Designing a minibinder for ribosome-binding factor A

The chemical problem at this site was to cover greasy side chains set among charged ones, while satisfying backbone groups that otherwise hydrogen-bond to water. The target was ribosome-binding factor A from an unclassified Bdellovibrionales bacterium, and the binder had 87 residues.

Target sequence: MTVSRRVQRVEKELQHIVAKYLVRGYKGRLRGLVSVSRVESNPKLRTAKVYVSIMGSDEDRDASLESLKDHLHDIQAHVSEQLRMKYVPRISIVLDEGLHRLLRVESLLRDISLEKKSTDQNDSDEE

Starting binder: QNLNLLKIKLTLEKANNGNGLYAEAYLVDEDGKELYKLPEIFFDADDAESAAKMLEEAFDIMKKKDKLKIDYDIKVDGNEVTVTLLQ

This is the structural model for those sequences.
């Protein structure tokens, strides 16, 4: 089952909006190494899980997660302002327990390989 | 050229309120061409050397827990951190 292009675009836009807010507008304290690794929305775009990777001590992880949950209202408000949709997904914060996806290297290497194949095919078979 | 010499280039700047650093990160090839923009990363760190140590710890965890077979080298130059992905 493939995720629709519309859902994929919204998921990427949400990831961008939240990530930028955490570094430019966020009023809470963050500890450790923190990144918004991905966003998963349901097919109807009613809800979205924002996965956050936190690297550090258990205390750092707990503090950063608590900070994000305490400021969820502010994060939701920022998303609603930036995301120009009739129905804005209700976000929740989910801890991404592994850091194997922190930089998403494996996934990006796969995407680069597929993109090269598609580009070569388009160049040689354009009608 | 060979994509086996990929690099992750992080440019560090001070984050909100001067507490911590954030990185604009890109996956680049050996010629420095930006291939993909990576998610922004916040570091609870005061300088690039400390951020690089946190990143090194993250890679070590990925190697241990996820059995990721990627060797790497991390270099710091001013406000830039470069991770060279080794074959």
């Amino acid at each position: 089952m493939t995720v629709s292009r519309r859902v994929q675009r919204v998921e990427k836009e949400l990831q961008h909006i939240v990530a930028k807010y955490l570094v430019r507008g966020y009023k809470g304290r963050l500890r450790g190494l923190v990144s918004v690794s991905r966003v998963e929305s349901n097919p109807k775009l009613r809800t979205a899980k924002v996965y956050v990777s936190i690297m550090g001590s258990d205390e750092d992880r707990d503090a950063s997660l608590e900070s994000l949950k305490d400021h969820l209202h502010d994060i939701q408000a920022h998303v609603s302002e930036q995301l120009r949709m009739k129905y804005v997904p209700r976000i929740s914060i989910v801890l991404d327990e592994g850091l194997h996806r922190l930089l998403r290297v494996e996934s990006l290497l796969r995407d680069i390989s597929l993109e090269k194949k598609s580009t070569d095919q388009n160049d040689s078979d354009e009608e | 050229q060979n994509l086996n010499l990929l690099k992750i280039k992080l440019t560090l700047e001070k984050a909100n309120n001067g507490n911590g650093l954030y990185a604009e990160a890109y996956l680049v090839d050996e010629d420095g061409k930006e291939l993909y923009k990576l998610p922004e990363i916040f570091f609870d760190a005061d300088d690039a050397e400390s951020a690089a140590k946190m990143l090194e710890e993250a890679f070590d965890i990925m190697k241990k827990k996820d059995k990721l077979k990627i060797d790497y080298d991390i270099k710091v130059d001013g406000n830039e951190v470069t991770v060279t992905l080794l074959q």

Every structure and outcome here came from prediction, and none from the bench. Each round mutated the reference, meaning the best design so far, and mutations were dropped unless they improved on it.

1. Think of F42Y/M54A as a predicted downgrade to binding. On the binder's fourth strand, Y42 kept the phenylalanine's contacts with target L30 and V34. In the binder's helix, M54 had covered target G32 and L33, whereas alanine only grazed L33. The pose shifted, and lost hydrophobic cover was a plausible cause.

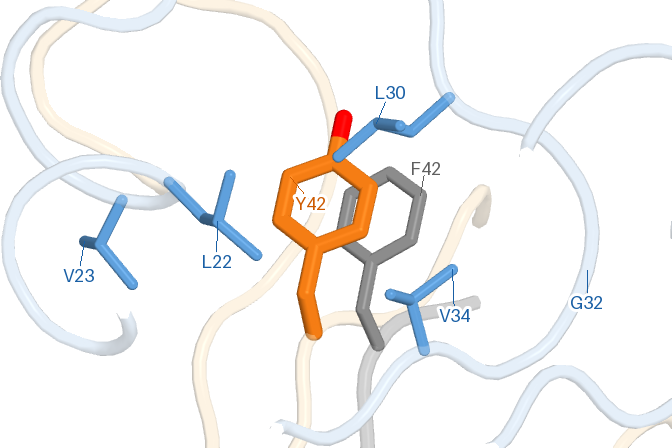
F42Y near target L30 and V34, with the old side chain gray, the new one orange and target residues blue. Dashes in these pictures mark polar contacts in a single prediction; the discussion ignores those that don't recur across predictions.

2. In the N19Q/F42Y variant, predicted recognition of the target was intact. Binder loop position 19 made no lasting contact as either residue. Y42 kept its neighbours and added target V23 as the pose moved, suggesting room for a hydroxyl.

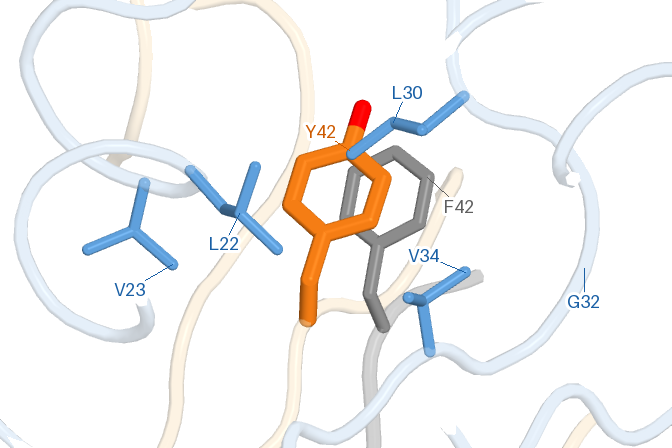
F42Y beside target V23, L30 and V34.

3. Judged against the reference, the N19Q/D66G variant's modelled hold was firmer. This time Q19 lay against target R29, while glycine removed a loop aspartate that had brushed target L99. The binder's K69 backbone also gained a hydrogen bond to target E106. Longer reach at 19 or less charge near a leucine might have helped. This became the reference.

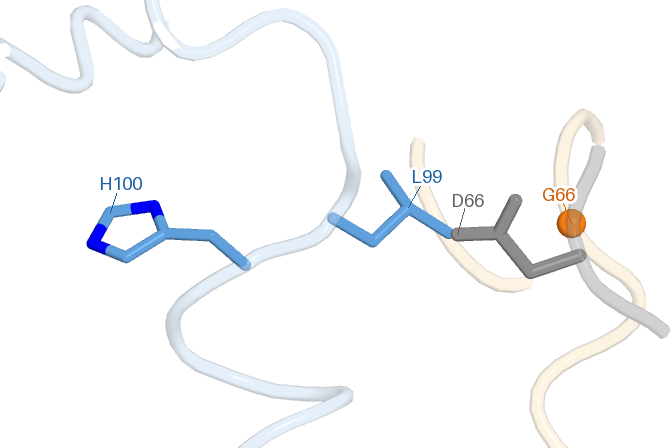
D66G near target L99 and H100.

4. Once N16E/I61Q was introduced, the design was predicted to bind more tightly. Loop residue E16 kept the asparagine's backbone bond to target V23 and added a salt bridge to target R24, a natural partner for a carboxylate. Helix position 61 stayed marginal, near target G56. Binder N17 gained hydrogen bonds to the backbone of target L22 and V23. Both mutations were carried into the new reference.

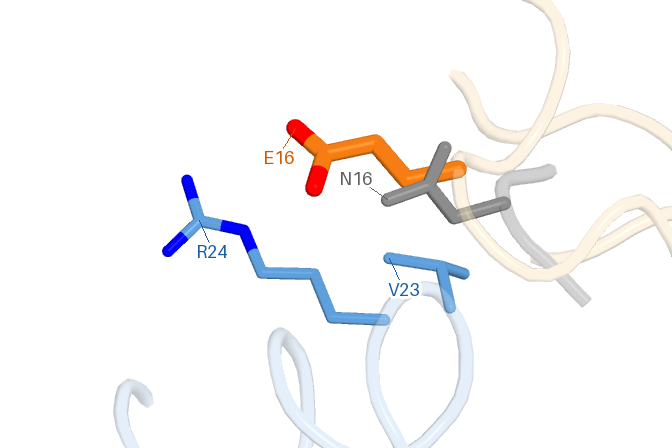
N16E with target V23 and R24.

5. Y22E/M54A, compared with the reference, was predicted to reduce affinity sharply. On the binder's second strand, E22 still touched target V23, as tyrosine had, and formed a salt bridge with target K20. A54 lost contact with target G32. The new charge pair apparently could not offset shrinking both side chains.

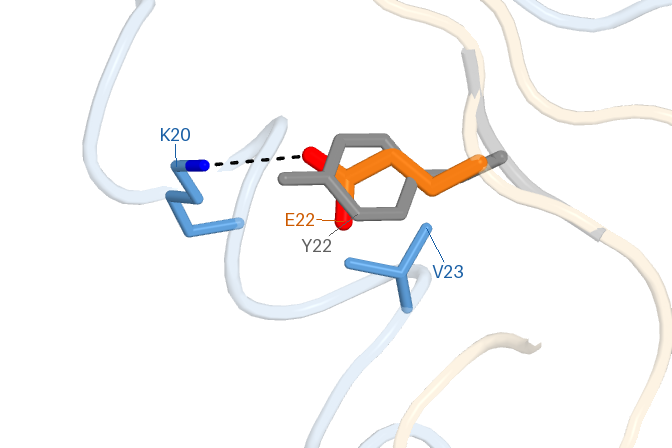
Y22E with target K20 and V23.

6. Think of Y22E/F42Y as a step down in predicted binding. E22 again paired with target K20, and Y42 added a hydrogen bond to the backbone of target L30, but binder L35 left target I112. Exposed polar contacts compete with water, which may explain the poor return.

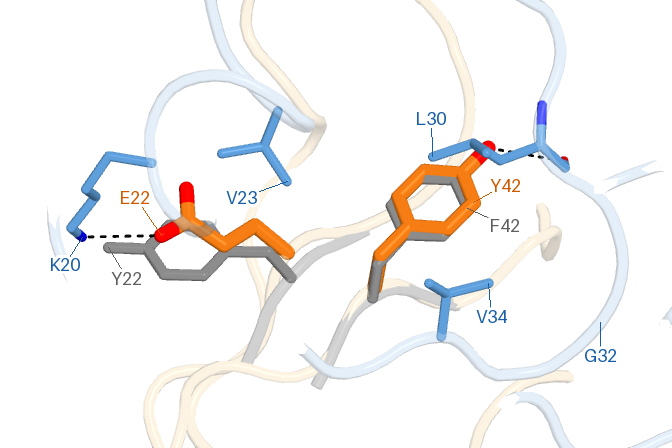
Y22E/F42Y among target K20, V23, L30 and V34.

7. In the Y22E/F43I variant, modelled recognition was poorer. The pose shifted, E22 paired with target R24, and binder N17 lost its backbone bond to target V23. On the fourth strand, isoleucine still met target L33, though a branched chain might fit there less well than a flat ring.

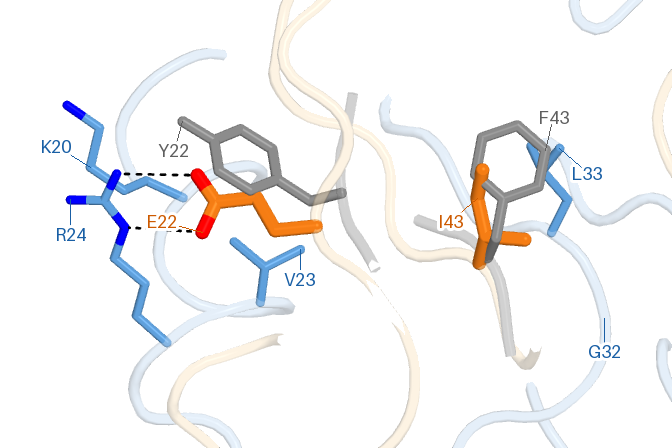
Y22E/F43I near target V23, R24 and L33.

8. Against the reference, the L3Y/F59A variant's predicted hold was far looser. Near the binder's N-terminus, position 3 traded packing against target K116 for a backbone hydrogen bond to it. In the helix, F59 had rested on target L102, and alanine fell short, plausibly leaving a hydrophobic gap.

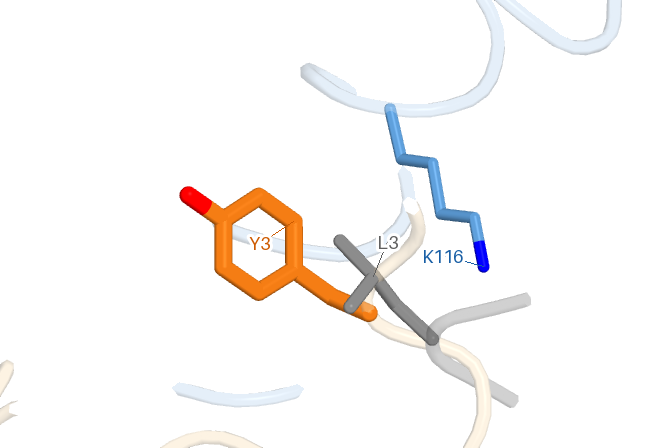
L3Y beside target K116.

9. With E16Y/L55V introduced, the design became a much weaker binder in the prediction. Tyrosine kept the backbone bond to target V23 but could not form the salt bridge to target R24. Helix position 55 lost its light touch on target L33, and binder N17 lost contacts too. The missing charge was one likely contributor.

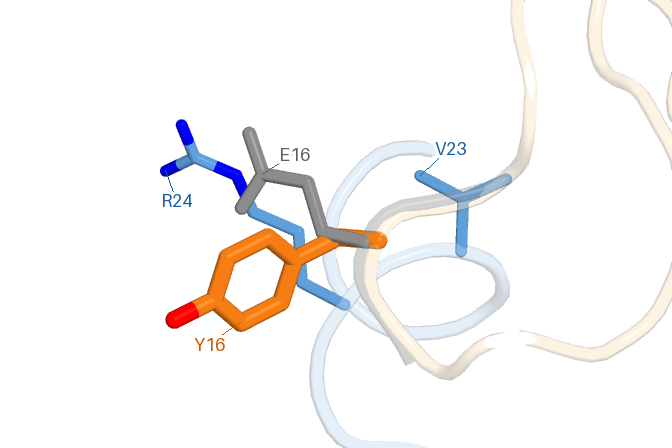
E16Y with target V23 and R24.

10. L35D/F59N was predicted to cut affinity heavily relative to the reference. L35, on the binder's third strand, had lain against target I112, and F59 against target L102. Neither replacement kept its contact, as one might expect of short polar groups facing greasy ones.

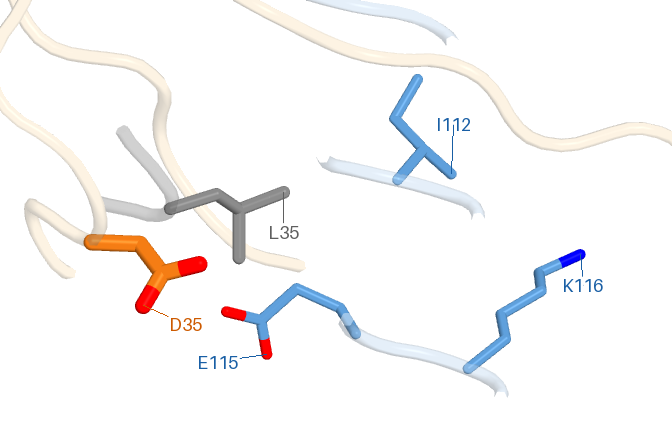
L35D near target I112, E115 and K116.

11. Think of L38M/I41R as a large predicted downgrade. Binder loop position 38 merely went from skimming target L108 to skimming V105. On the fourth strand, R41 still met target L33, but it brought charge to a hydrophobic contact, probably at a cost. Binder N17 also lost hydrogen bonds to the target's backbone.

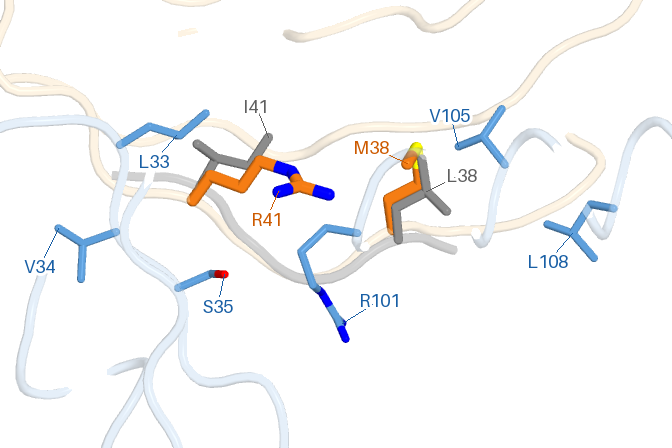
L38M/I41R near target L33, V105 and L108.

12. In the E16F/Y22Q variant, computed recognition was poorer. F16 stayed against target R24 but lost both the salt bridge and the backbone bond to target V23, which Q22 still touched. As in round 9, an aromatic ring seemed a poor substitute for the acid.

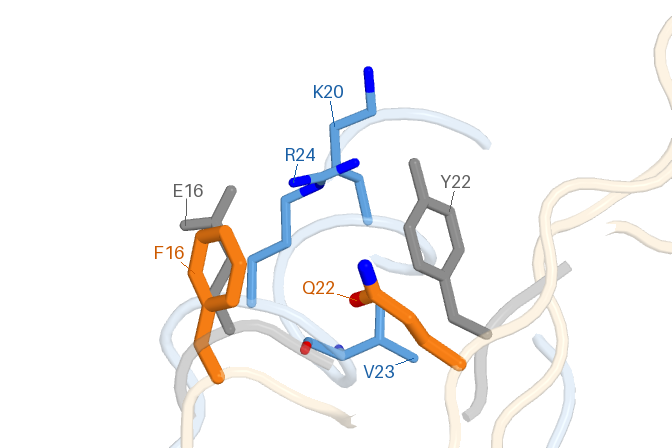
E16F/Y22Q with target V23 and R24.

13. Judged against the reference, the E40D/F43W variant's modelled grip was much looser. The shorter acid in the binder's loop kept its backbone bond to target S35 but lost the hydrogen bond to target Q15. W43 remained on target L33, while binder contacts with target L102 and I112 disappeared. Lost reach or excess bulk could have been responsible.

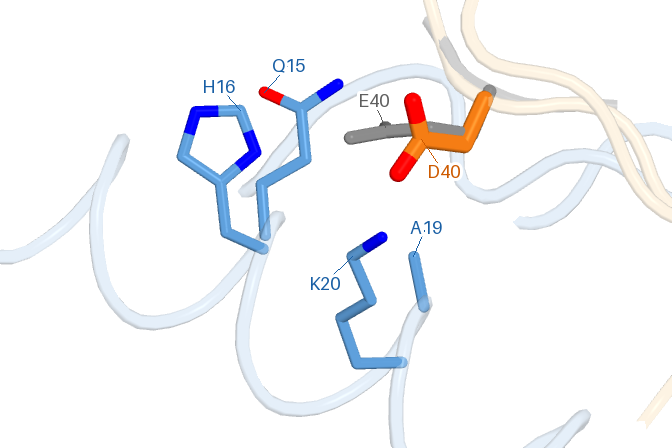
E40D near target Q15 and K20.

14. Once Q1M/Y22R was introduced, predicted binding was neither tighter nor weaker. The binder's first residue stayed clear of the target. R22 touched target V23 and R24 despite the like charge, perhaps offset by a new salt bridge from binder E24 to target R24. Binder N17 lost backbone bonds here too, so that loss alone seemed unlikely to explain earlier declines.

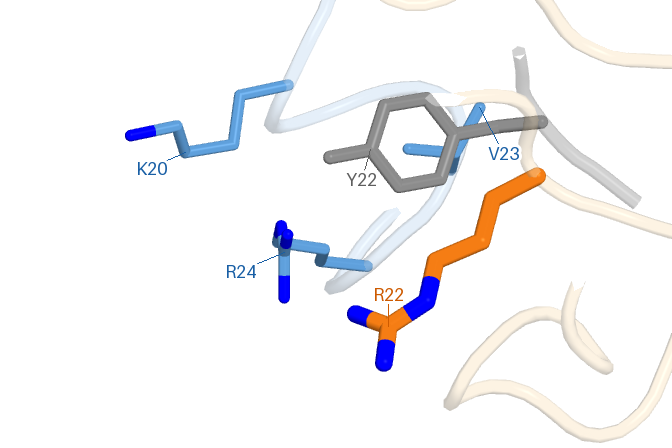
Y22R beside target V23 and R24.

15. L6V/F43L, compared with the reference, was predicted to lower affinity greatly. V6, on the binder's first strand, still met target L109, and L43 still met target L33. The contacts did not explain the drop, though smaller side chains may have fitted less snugly.

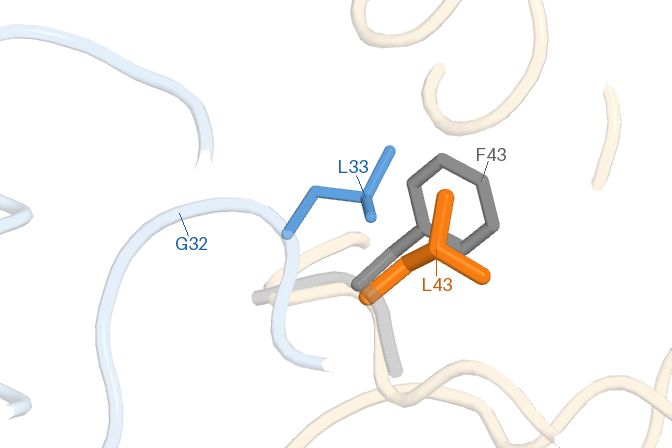
F43L with target G32 and L33.

16. Think of L3E/L35F as neutral for predicted binding. Binder positions 3 and 35 lost their contacts with target K116 and I112, respectively, and binder Y36 left target L108 and I112. That tolerance hinted that position 59 mattered more than its partners in rounds 8 and 10.

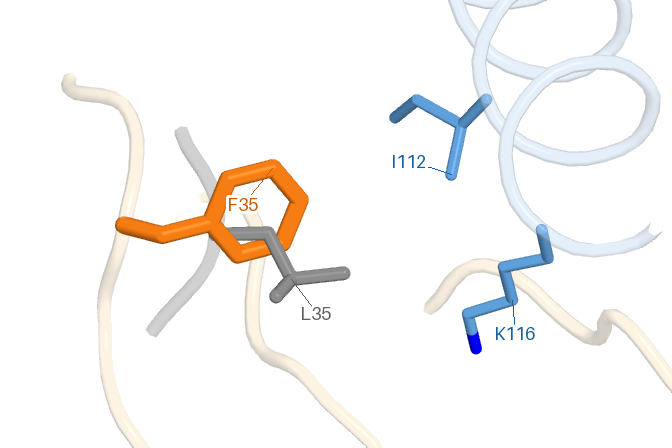
L35F near target I112 and K116.

The best design overall was the round 4 reference, N16E/N19Q/I61Q/D66G. Its interface was confidently modelled, and its predicted binding was far better than the starting design's.

Final binder: QNLNLLKIKLTLEKAENGQGLYAEAYLVDEDGKELYKLPEIFFDADDAESAAKMLEEAFDQMKKKGKLKIDYDIKVDGNEVTVTLLQ

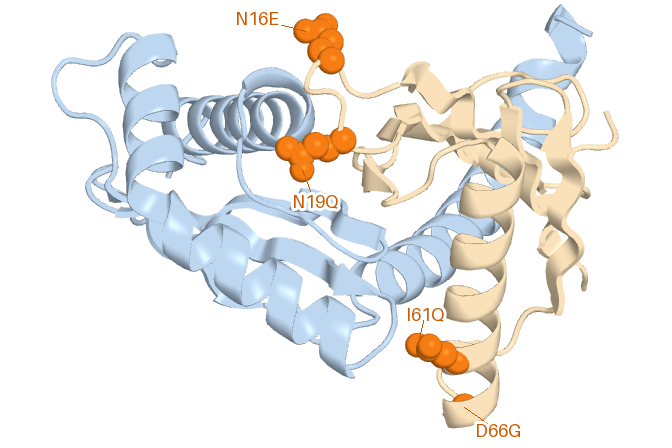
The final complex, with the target pale blue, the binder pale orange and the mutated side chains as orange spheres.

So what did this target want? Mutations always came in pairs, so each preference was an inference. The predictions favored a binder strand running along the target's backbone, with F42 bonded to target V34 and the following D44 to target G32. They favored hydrophobic cover around it: binder I41 and F43 on target L33, M54 over target G32, and F59 on target L102. In the binder's loops, they favored glutamate at 16 for target R24, glutamate at 40 to reach target Q15, and, in the final model, Q19 bonding to the backbone of target Y26 and G28.

Beside target V23, binder position 22 fared best as tyrosine or arginine, and contacts near target I112 and K116 looked more negotiable. The predictions argued against shrinking binder 54 or 59, replacing F43, putting charge at 41, or placing an aromatic at 16. They also argued against glutamate at 22, even though it made a salt bridge each time.